# Minibinder design review: an MGMT family protein

The target is an MGMT family protein from Planctomycetota.

Target sequence: MSLEPLERRNCTVVPAKPPKHKAARGRKSWRQKLAAAKAKPDLPKRWFCEKAGQMFVVPSPDEVEQIICRVPRGRLITMQQIGGMLCRMHKVDVACPMTTGIMAWLIAHAAEEAAGEGAKRVPPWWRVLKTGAQLNPRYPGNGRTQQEKLEAEGHRIVARGKTLRVADYESALVKSPVP

Starting binder sequence: NSLLEKFKLLVSSLPKDIKNEILYKFMDEYDDEEFEKGEEILEAYFSGEISDKEFKKKVKEIYEKFADKFIDFISKYKEEAIKEYKARKKYLKQ

A model of the two together, with the target as the first chain:
């Protein structure tokens, strides 16, 4: 399975019925936070960081989500691969690791929230890994849910000290040009 | 500032993919406190509490705050990062 039929992949969150109560009135849900992030018209935003001597991009949540949605079952993507794709798309030196990572984190939690409310297709956030194919304990389930979903897709998870990672992950990485 | 100039020299000597890889590894090593600060800044930005200009400034300040740690990190991992880049590039050419 490759990324090539991207325009045909549908990661649309299909929410259950709207909440009937106003229990979340004073506190935004994950999906509300993601929607607010997607509504920001000035993203993606590029700037020159004079101290670093580099062009940076802060990506839009939409483009991060679209990259994640393109990762097929049985394949993996690392945060630096997402960053590299964003750099090529925007012709910049760096996709800001902090903001890119936080957007992937927000997408993961919004996806799991939607799945818990009955959504059938969600962005495959569990296929997104830290450096060296480490699982991310900030994602839903504090590492456990991600491990279970990856194992269900045929990956083997190993412990390295306090971290979990996908064994032999390189052959499962999505193919992308090296710049 | 000589630290900043050393950073610029080290970074300018690296292929773009290696710079990106080192930055993502650095952020993986700098943990919950910086993530929480970044989350607060992004939430303020998304809610409209801060402007684009203030958002850019705050993100820049986080990186500047850790500039000396980042220089030290690059110095330690430069050769390993180059080795990994060459191996990955060879692997991905298939």
């Amino acid at each position: 399975m490759s990324l090539e039929p991207l325009e045909r992949r549908n990661c649309t969150v299909v929410p259950a019925k709207p909440p009937k109560h106003k229990a979340a009135r004073g506190r935004k849900s994950w999906r509300q936070k993601l929607a607010a992030a997607k509504a920001k018209p000035d993203l993606p935003k590029r700037w020159f960081c004079e101290k670093a001597g580099q062009m940076f991009v802060v990506p839009s949540p939409d483009e991060v989500e679209q990259i994640i949605c393109r990762v097929p079952r049985g394949r993996l993507i690392t945060m630096q691969q997402i960053g590299g794709m964003l750099c090529r798309m925007h012709k910049v030196d760096v996709a800001c690791p902090m903001t890119t990572g936080i957007m992937a984190w927000l997408i993961a939690h919004a996806a799991e929230e939607a799945a818990g409310e009955g959504a059938k297709r969600v962005p495959p956030w569990w296929r997104v890994l830290k450096t060296g194919a480490q699982l991310n304990p900030r994602y839903p389930g504090n590492g456990r849910t991600q491990q279970e979903k990856l194992e269900a897709e045929g990956h083997r998870i190993v412990a390295r000290g306090k971290t979990l990672r996908v064994a032999d992950y390189e052959s499962a990485l999505v193919k992308s040009p090296v710049p | 500032n000589s630290l900043l100039e050393k950073f610029k020299l080290l970074v300018s000597s690296l292929p773009k993919d290696i710079k990106n890889e080192i930055l993502y590894k650095f952020m993986d090593e700098y943990d919950d406190e910086e993530f929480e600060k970044g989350e607060e800044i992004l939430e303020a930005y998304f809610s409209g509490e801060i402007s684009d200009k203030e958002f850019k400034k705050k993100v820049k300040e986080i990186y500047e705050k850790f500039a000396d740690k980042f220089i030290d990190f690059i110095s330690k991992y430069k050769e390993e990062a180059i080795k990994e880049y060459k191996a990955r590039k060879k692997y991905l050419k298939q």

All structures and outcomes described here are computed predictions, and none has been measured in an experiment.

## D32W

Binder Asp32, in helix 3, forms a salt bridge with target Arg138. With tryptophan in its place, the candidate is a poorer predicted binder than the starting design, which remains the parent. No reliable bound structure emerges, so the new contacts are unknown. Losing the charge that pairs with the arginine is a plausible cause, as is the added bulk.

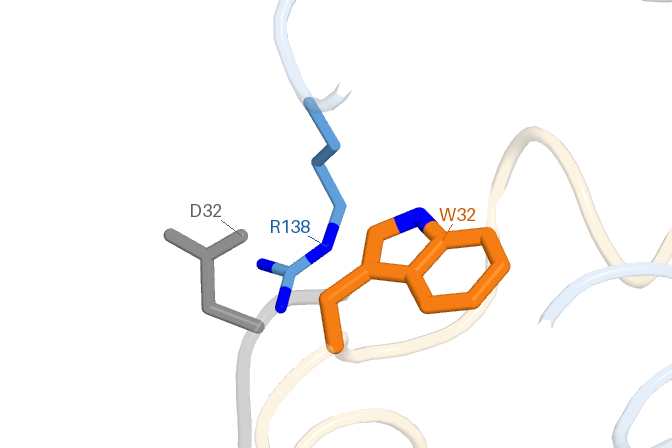
D32W beside target Arg138, with the old side chain in gray, the new one in orange and the target in blue. Throughout, dashed lines are the polar contacts of just the one model drawn; only those that persist from model to model count as bonds in the text.

## L23R

This mutation puts arginine in place of binder Leu23, which rests against target Val94 from helix 2. It is predicted to be neutral and is not kept. Arg23 still meets Val94 and adds a hydrogen bond to target Gln54, while binder Asp17 loses contact with target Pro179. Arginine's long aliphatic stem probably stands in for leucine.

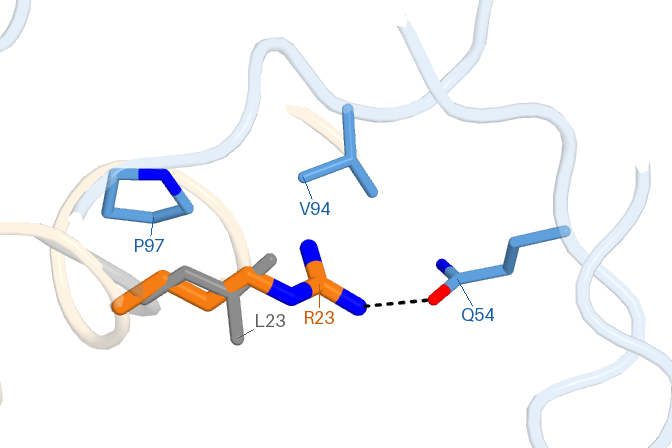
L23R with target Gln54, Val94 and Pro97.

## F35D

Binder Phe35, in helix 3, lies against target Ile102, Trp105 and Arg138. When it becomes aspartate, predicted affinity falls, and the parent stays. The candidate cannot be placed on the target with confidence. Despite the nearby arginine, a small charged group seems a poor substitute for a ring covering a largely hydrophobic patch.

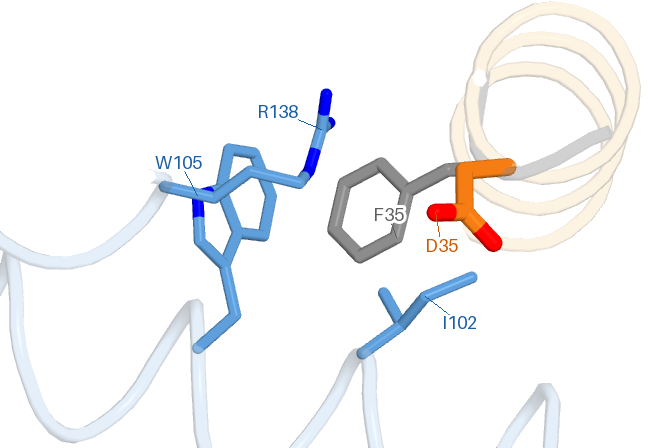
F35D with target Ile102, Trp105 and Arg138.

## K53E and A67F

Both mutations are in binder helix 4, where Lys53 has no persistent target contact and Ala67 only grazes target Lys51. The candidate outperforms the parent in silico and replaces it.

Glu53 also finds no regular partner, but Phe67 settles against target Ala52. Binder Tyr63 gains a hydrogen bond to target Gln54, while binder Leu4 and Phe7 let go of target Lys51 and Ala52. The larger ring may fill space that alanine leaves open, though its effect cannot be separated from the charge reversal.

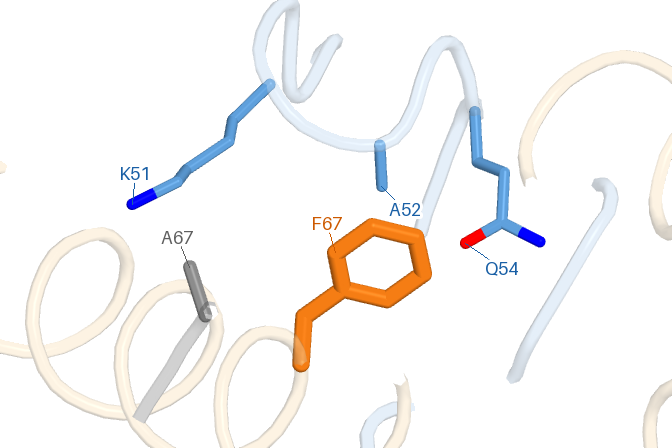
A67F with target Lys51, Ala52 and Gln54, the old binder overlaid on the new pose.

## K93E

Binder Lys93, at the end of helix 4, makes no lasting contact with the target. Reversing its charge leaves predicted affinity about level, so the parent keeps lysine. Glu93 is equally unengaged, which probably explains the indifference.

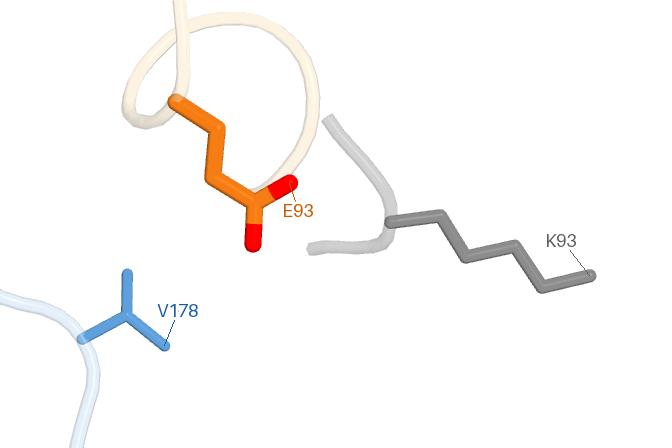
K93E near target Val178, with the old binder superimposed on the new pose.

## K8F and E64R

Binder Lys8 in helix 1 brushes target Lys51, and binder Glu64 in helix 4 leans on the same residue. Changed to phenylalanine and arginine respectively, they give a much poorer predicted binder, which is dropped.

Phe8 reaches target Ala52, but Arg64 hardly meets Lys51. Binder Phe55 also leaves target Val58, and binder Tyr63 loses its hydrogen bond to target Gln54. A positive charge beside the target's lysine is a reasonable suspect, although either mutation could be responsible.

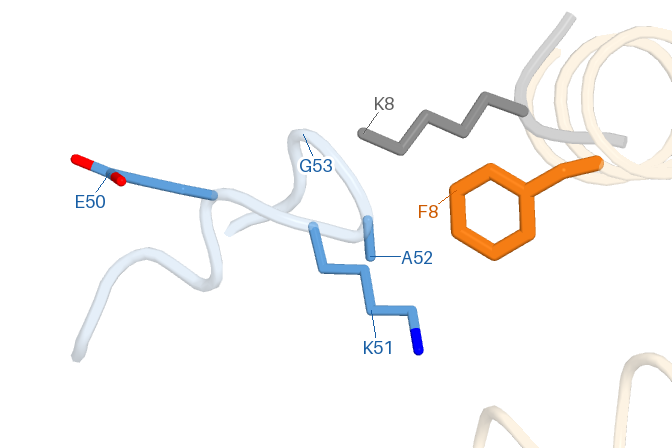
K8F with target Glu50, Lys51, Ala52 and Gly53.

## E40Q

In helix 3, binder Glu40 has no consistent partner on the target. Exchanging its acid for an amide is predicted to be neutral, and the parent is unchanged. Gln40 forms no stable contact either, suggesting that this charge matters little to the interface.

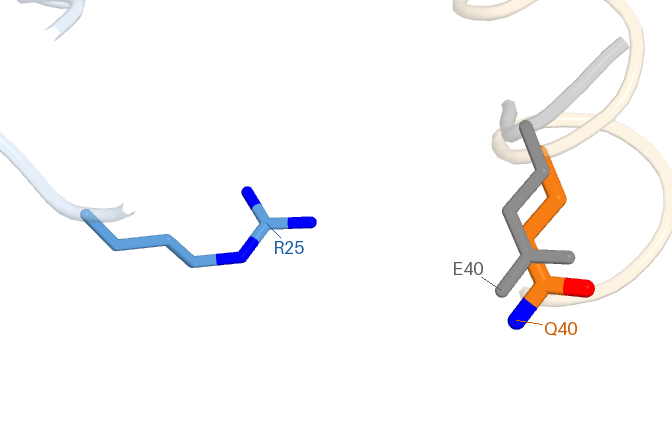
E40Q near target Arg25.

## V11Y and E39Q

In the parent, Val11 of helix 1 has no sustained target contact, while Glu39 of helix 3 sits against target Ile102 and Trp105. The double mutant performs on a par with it in silico and is set aside.

Tyr11 only skims target Gln54, and Gln39 keeps both neighbors, so that packing apparently needs no charge. Binder Leu23 gains target Pro97 and binder Phe35 gains target Met98, without evident benefit.

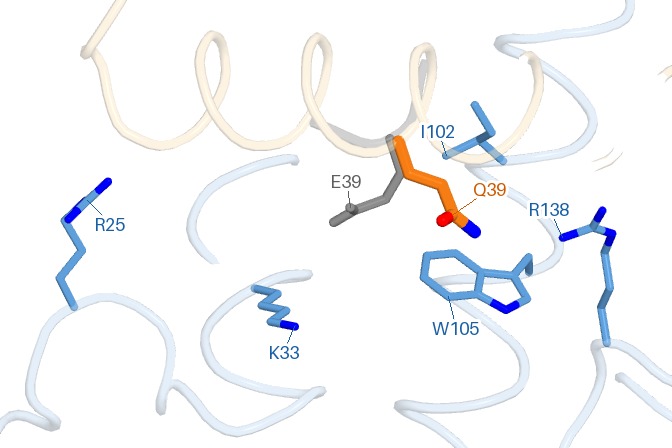
E39Q with target Arg25, Lys33, Ile102, Trp105 and Arg138.

## K25L

Here leucine replaces binder Lys25, a helix 2 residue that contacts target Thr131. The candidate is expected to bind about as well as the parent and is not adopted. Leu25 holds the same contact, which may simply need an aliphatic surface. Elsewhere, one salt bridge forms, between binder Asp52 and target Lys45, and another breaks, between binder Lys16 and target Asp93.

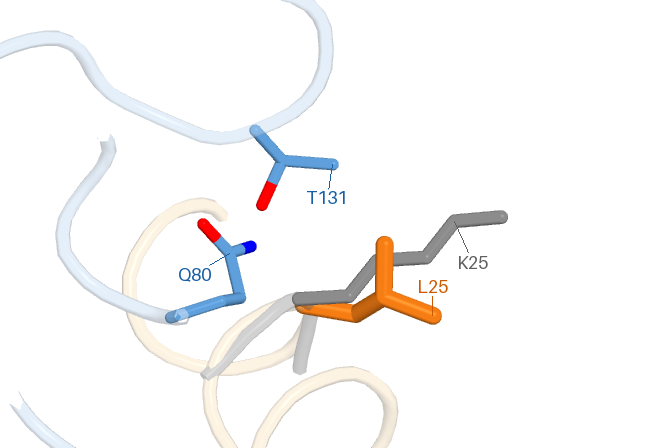
K25L with target Gln80 and Thr131.

## N20I

Binder Asn20, in helix 2, lies against target Gly83. With isoleucine here, predicted affinity rises, and this candidate becomes the parent.

Ile20 contacts target Cys87. Binder Leu23, Phe35 and Phe46 pick up target Pro97, Met98 and Met103 respectively, although binder Lys16 loses its salt bridge to target Asp93. A nonpolar side chain likely suits this glycine and cysteine surface better than an amide, which must shed water to pack there.

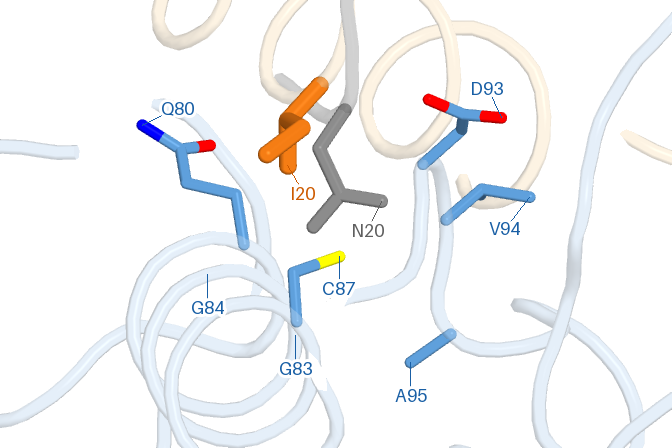
N20I amid target residues including Gly83, Gly84, Cys87 and Val94.

## K60S

Binder Lys60, in helix 4, lies along target Trp47, hydrogen bonds to the backbone of target Phe48 and forms a salt bridge with target Glu50. Shortening it to serine is predicted to be deleterious, so lysine stays.

Ser60 makes only glancing contact with target Trp47 and Cys49. Binder helix 1 gains contacts along target Glu50 to Ala52, but these apparently cannot make up for lysine's reach and charge.

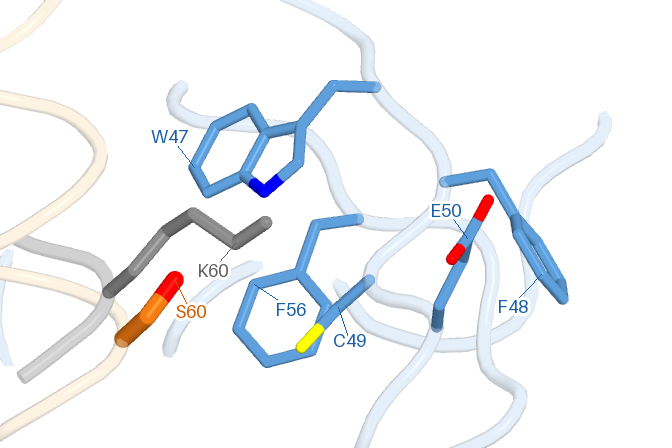
K60S with target Trp47, Phe48, Cys49, Glu50 and Phe56.

## K19R and Y24F

These mutations share binder helix 2. Lys19 has no regular target contact, whereas Tyr24 nestles among target Met79, Gln80, Gly83 and Pro97 and hydrogen bonds to the backbone of target Ala95. The candidate is expected to be a far weaker binder and is discarded.

Arg19 remains unengaged, and Phe24 keeps the packing but lacks the hydrogen bond. Binder Ile20, Phe35 and Phe46 lose target Cys87, Met98 and Met103 respectively. The missing hydroxyl is the likelier cause, though this pair alone cannot establish that.

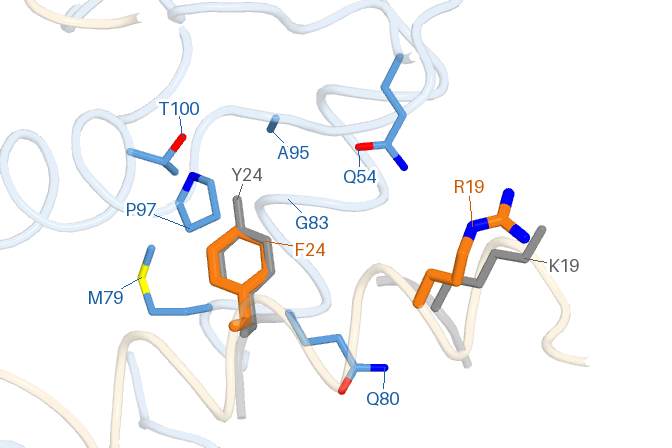
Y24F and K19R with target residues including Met79, Gln80, Gly83, Ala95 and Pro97.

## D52K and E64D

In helix 4, binder Asp52 forms a salt bridge with target Lys45 while sitting near the like charge of target Asp42, and binder Glu64 contacts target Lys51. Mutating both gives a candidate that underperforms by a wide margin in silico, and the parent stands.

Lys52 now faces the positive charge of Lys45, while Asp64 gains a salt bridge to Lys51. Among other shifts, binder helix 2 loses packing against target Gly83, Cys87 and Val94. Turning an attraction into a repulsion may drive the decline, but the shorter acid at position 64 could contribute.

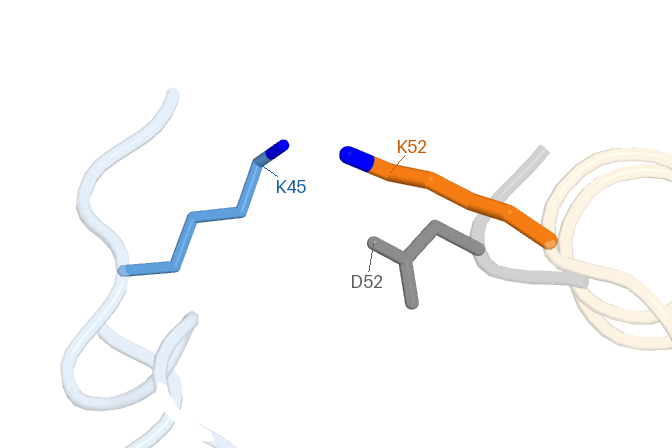
D52K beside target Lys45, with the old binder laid over the new pose.

## Y24F

This candidate removes only the hydroxyl of binder Tyr24, the residue that hydrogen bonds to the backbone of target Ala95. Predicted affinity falls steeply, and tyrosine is retained.

Phe24 now leaves its former neighbors and merely grazes target Thr131. Binder Lys16, Leu23 and Phe35 lose target Asp93, Pro97 and Met98 respectively. Y24F is therefore enough for a large predicted loss without K19R. The ring stays seated in one candidate and moves in the other, so the absent hydrogen bond is the likely common cause.

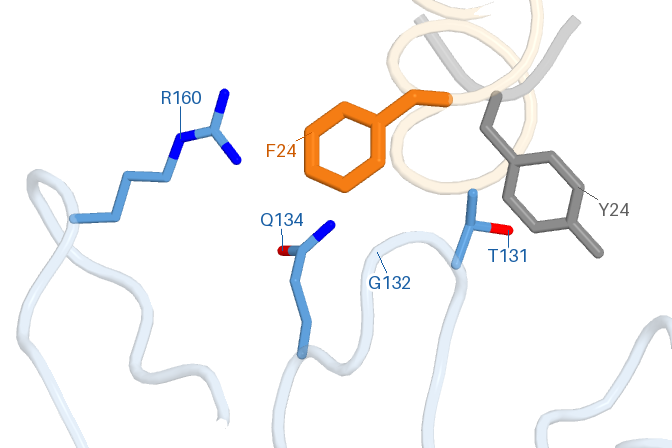
Y24F with target Thr131, Gly132, Gln134 and Arg160, the old binder overlaid on the new pose.

## S12K

Binder Ser12 sits in the loop after helix 1, without a stable target contact. The lysine variant is a poorer predicted binder and is not carried forward. Lys12 has no steady partner either. Binder Phe35, Phe46 and Tyr63 lose target Met98, Met103 and Cys49 respectively, while binder Asp52 gains contact with target Asp42. Contacts at the mutated site do not explain the result, and an indirect effect on the loop is only a possibility.

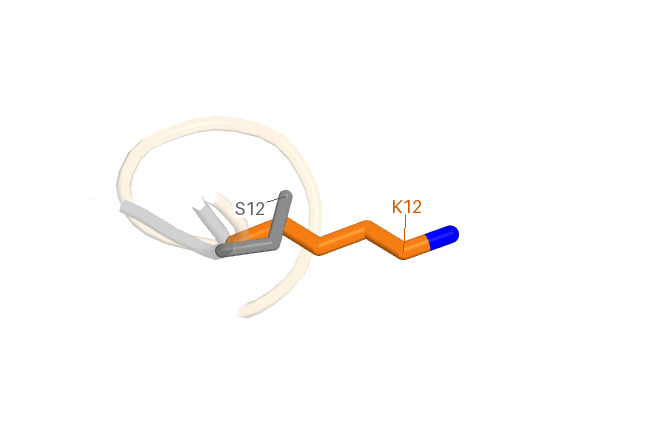
S12K, with no target residue near enough to be drawn.

## The final design: N20I, K53E and A67F

The best design is the N20I candidate, which inherits K53E and A67F. It is a far better predicted binder than the starting design, and its interface is modelled with confidence.

Final binder sequence: NSLLEKFKLLVSSLPKDIKIEILYKFMDEYDDEEFEKGEEILEAYFSGEISDEEFKKKVKEIYEKFFDKFIDFISKYKEEAIKEYKARKKYLKQ

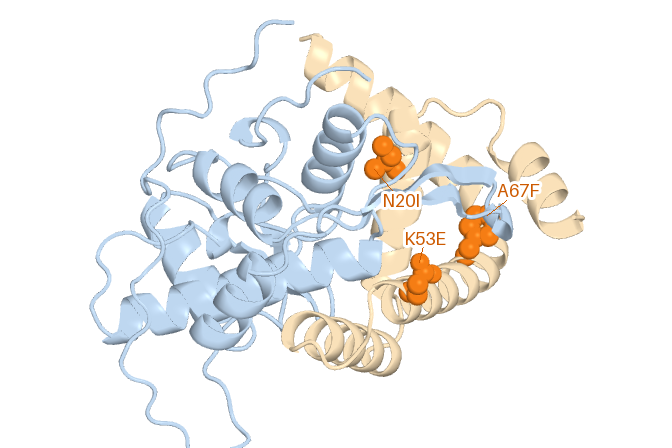
The whole final complex, with the target in pale blue, the binder in pale orange and the side chains that differ from the start as orange spheres.

## What this target wants from a binder

On binder helix 2, the predictions most clearly favor tyrosine at position 24, with its hydroxyl available to the backbone of target Ala95. They also prefer nonpolar isoleucine to asparagine at position 20, against target Cys87. On helix 3, they favor an acid at position 32 for target Arg138 and a hydrophobic ring at position 35 over target Ile102 and Trp105, although each preference rests on a single substitution.

On helix 4, the favored residue at position 60 is a long, positive one that can span target Trp47 and reach Glu50. Phenylalanine at 67 together with glutamate at 53, aspartate at 52 near target Lys45, and glutamate at 64 near target Lys51 are also favored, but only on the evidence of paired mutations. Binder Met27, Asp28, Leu42, Phe46 and Tyr63 supply further modelled contacts whose importance is untested.

Binder positions 11, 23, 25, 39, 40 and 93 tolerate the substitutions tried without predicted gain, even where contacts are added. The predictions argue against removing the binder's Tyr24 hydroxyl, replacing Phe35 with an acid, trading Asp32 for a bulky ring, truncating Lys60 or putting lysine at loop position 12. More tentatively, they disfavor positive charges facing target Lys45 and Lys51.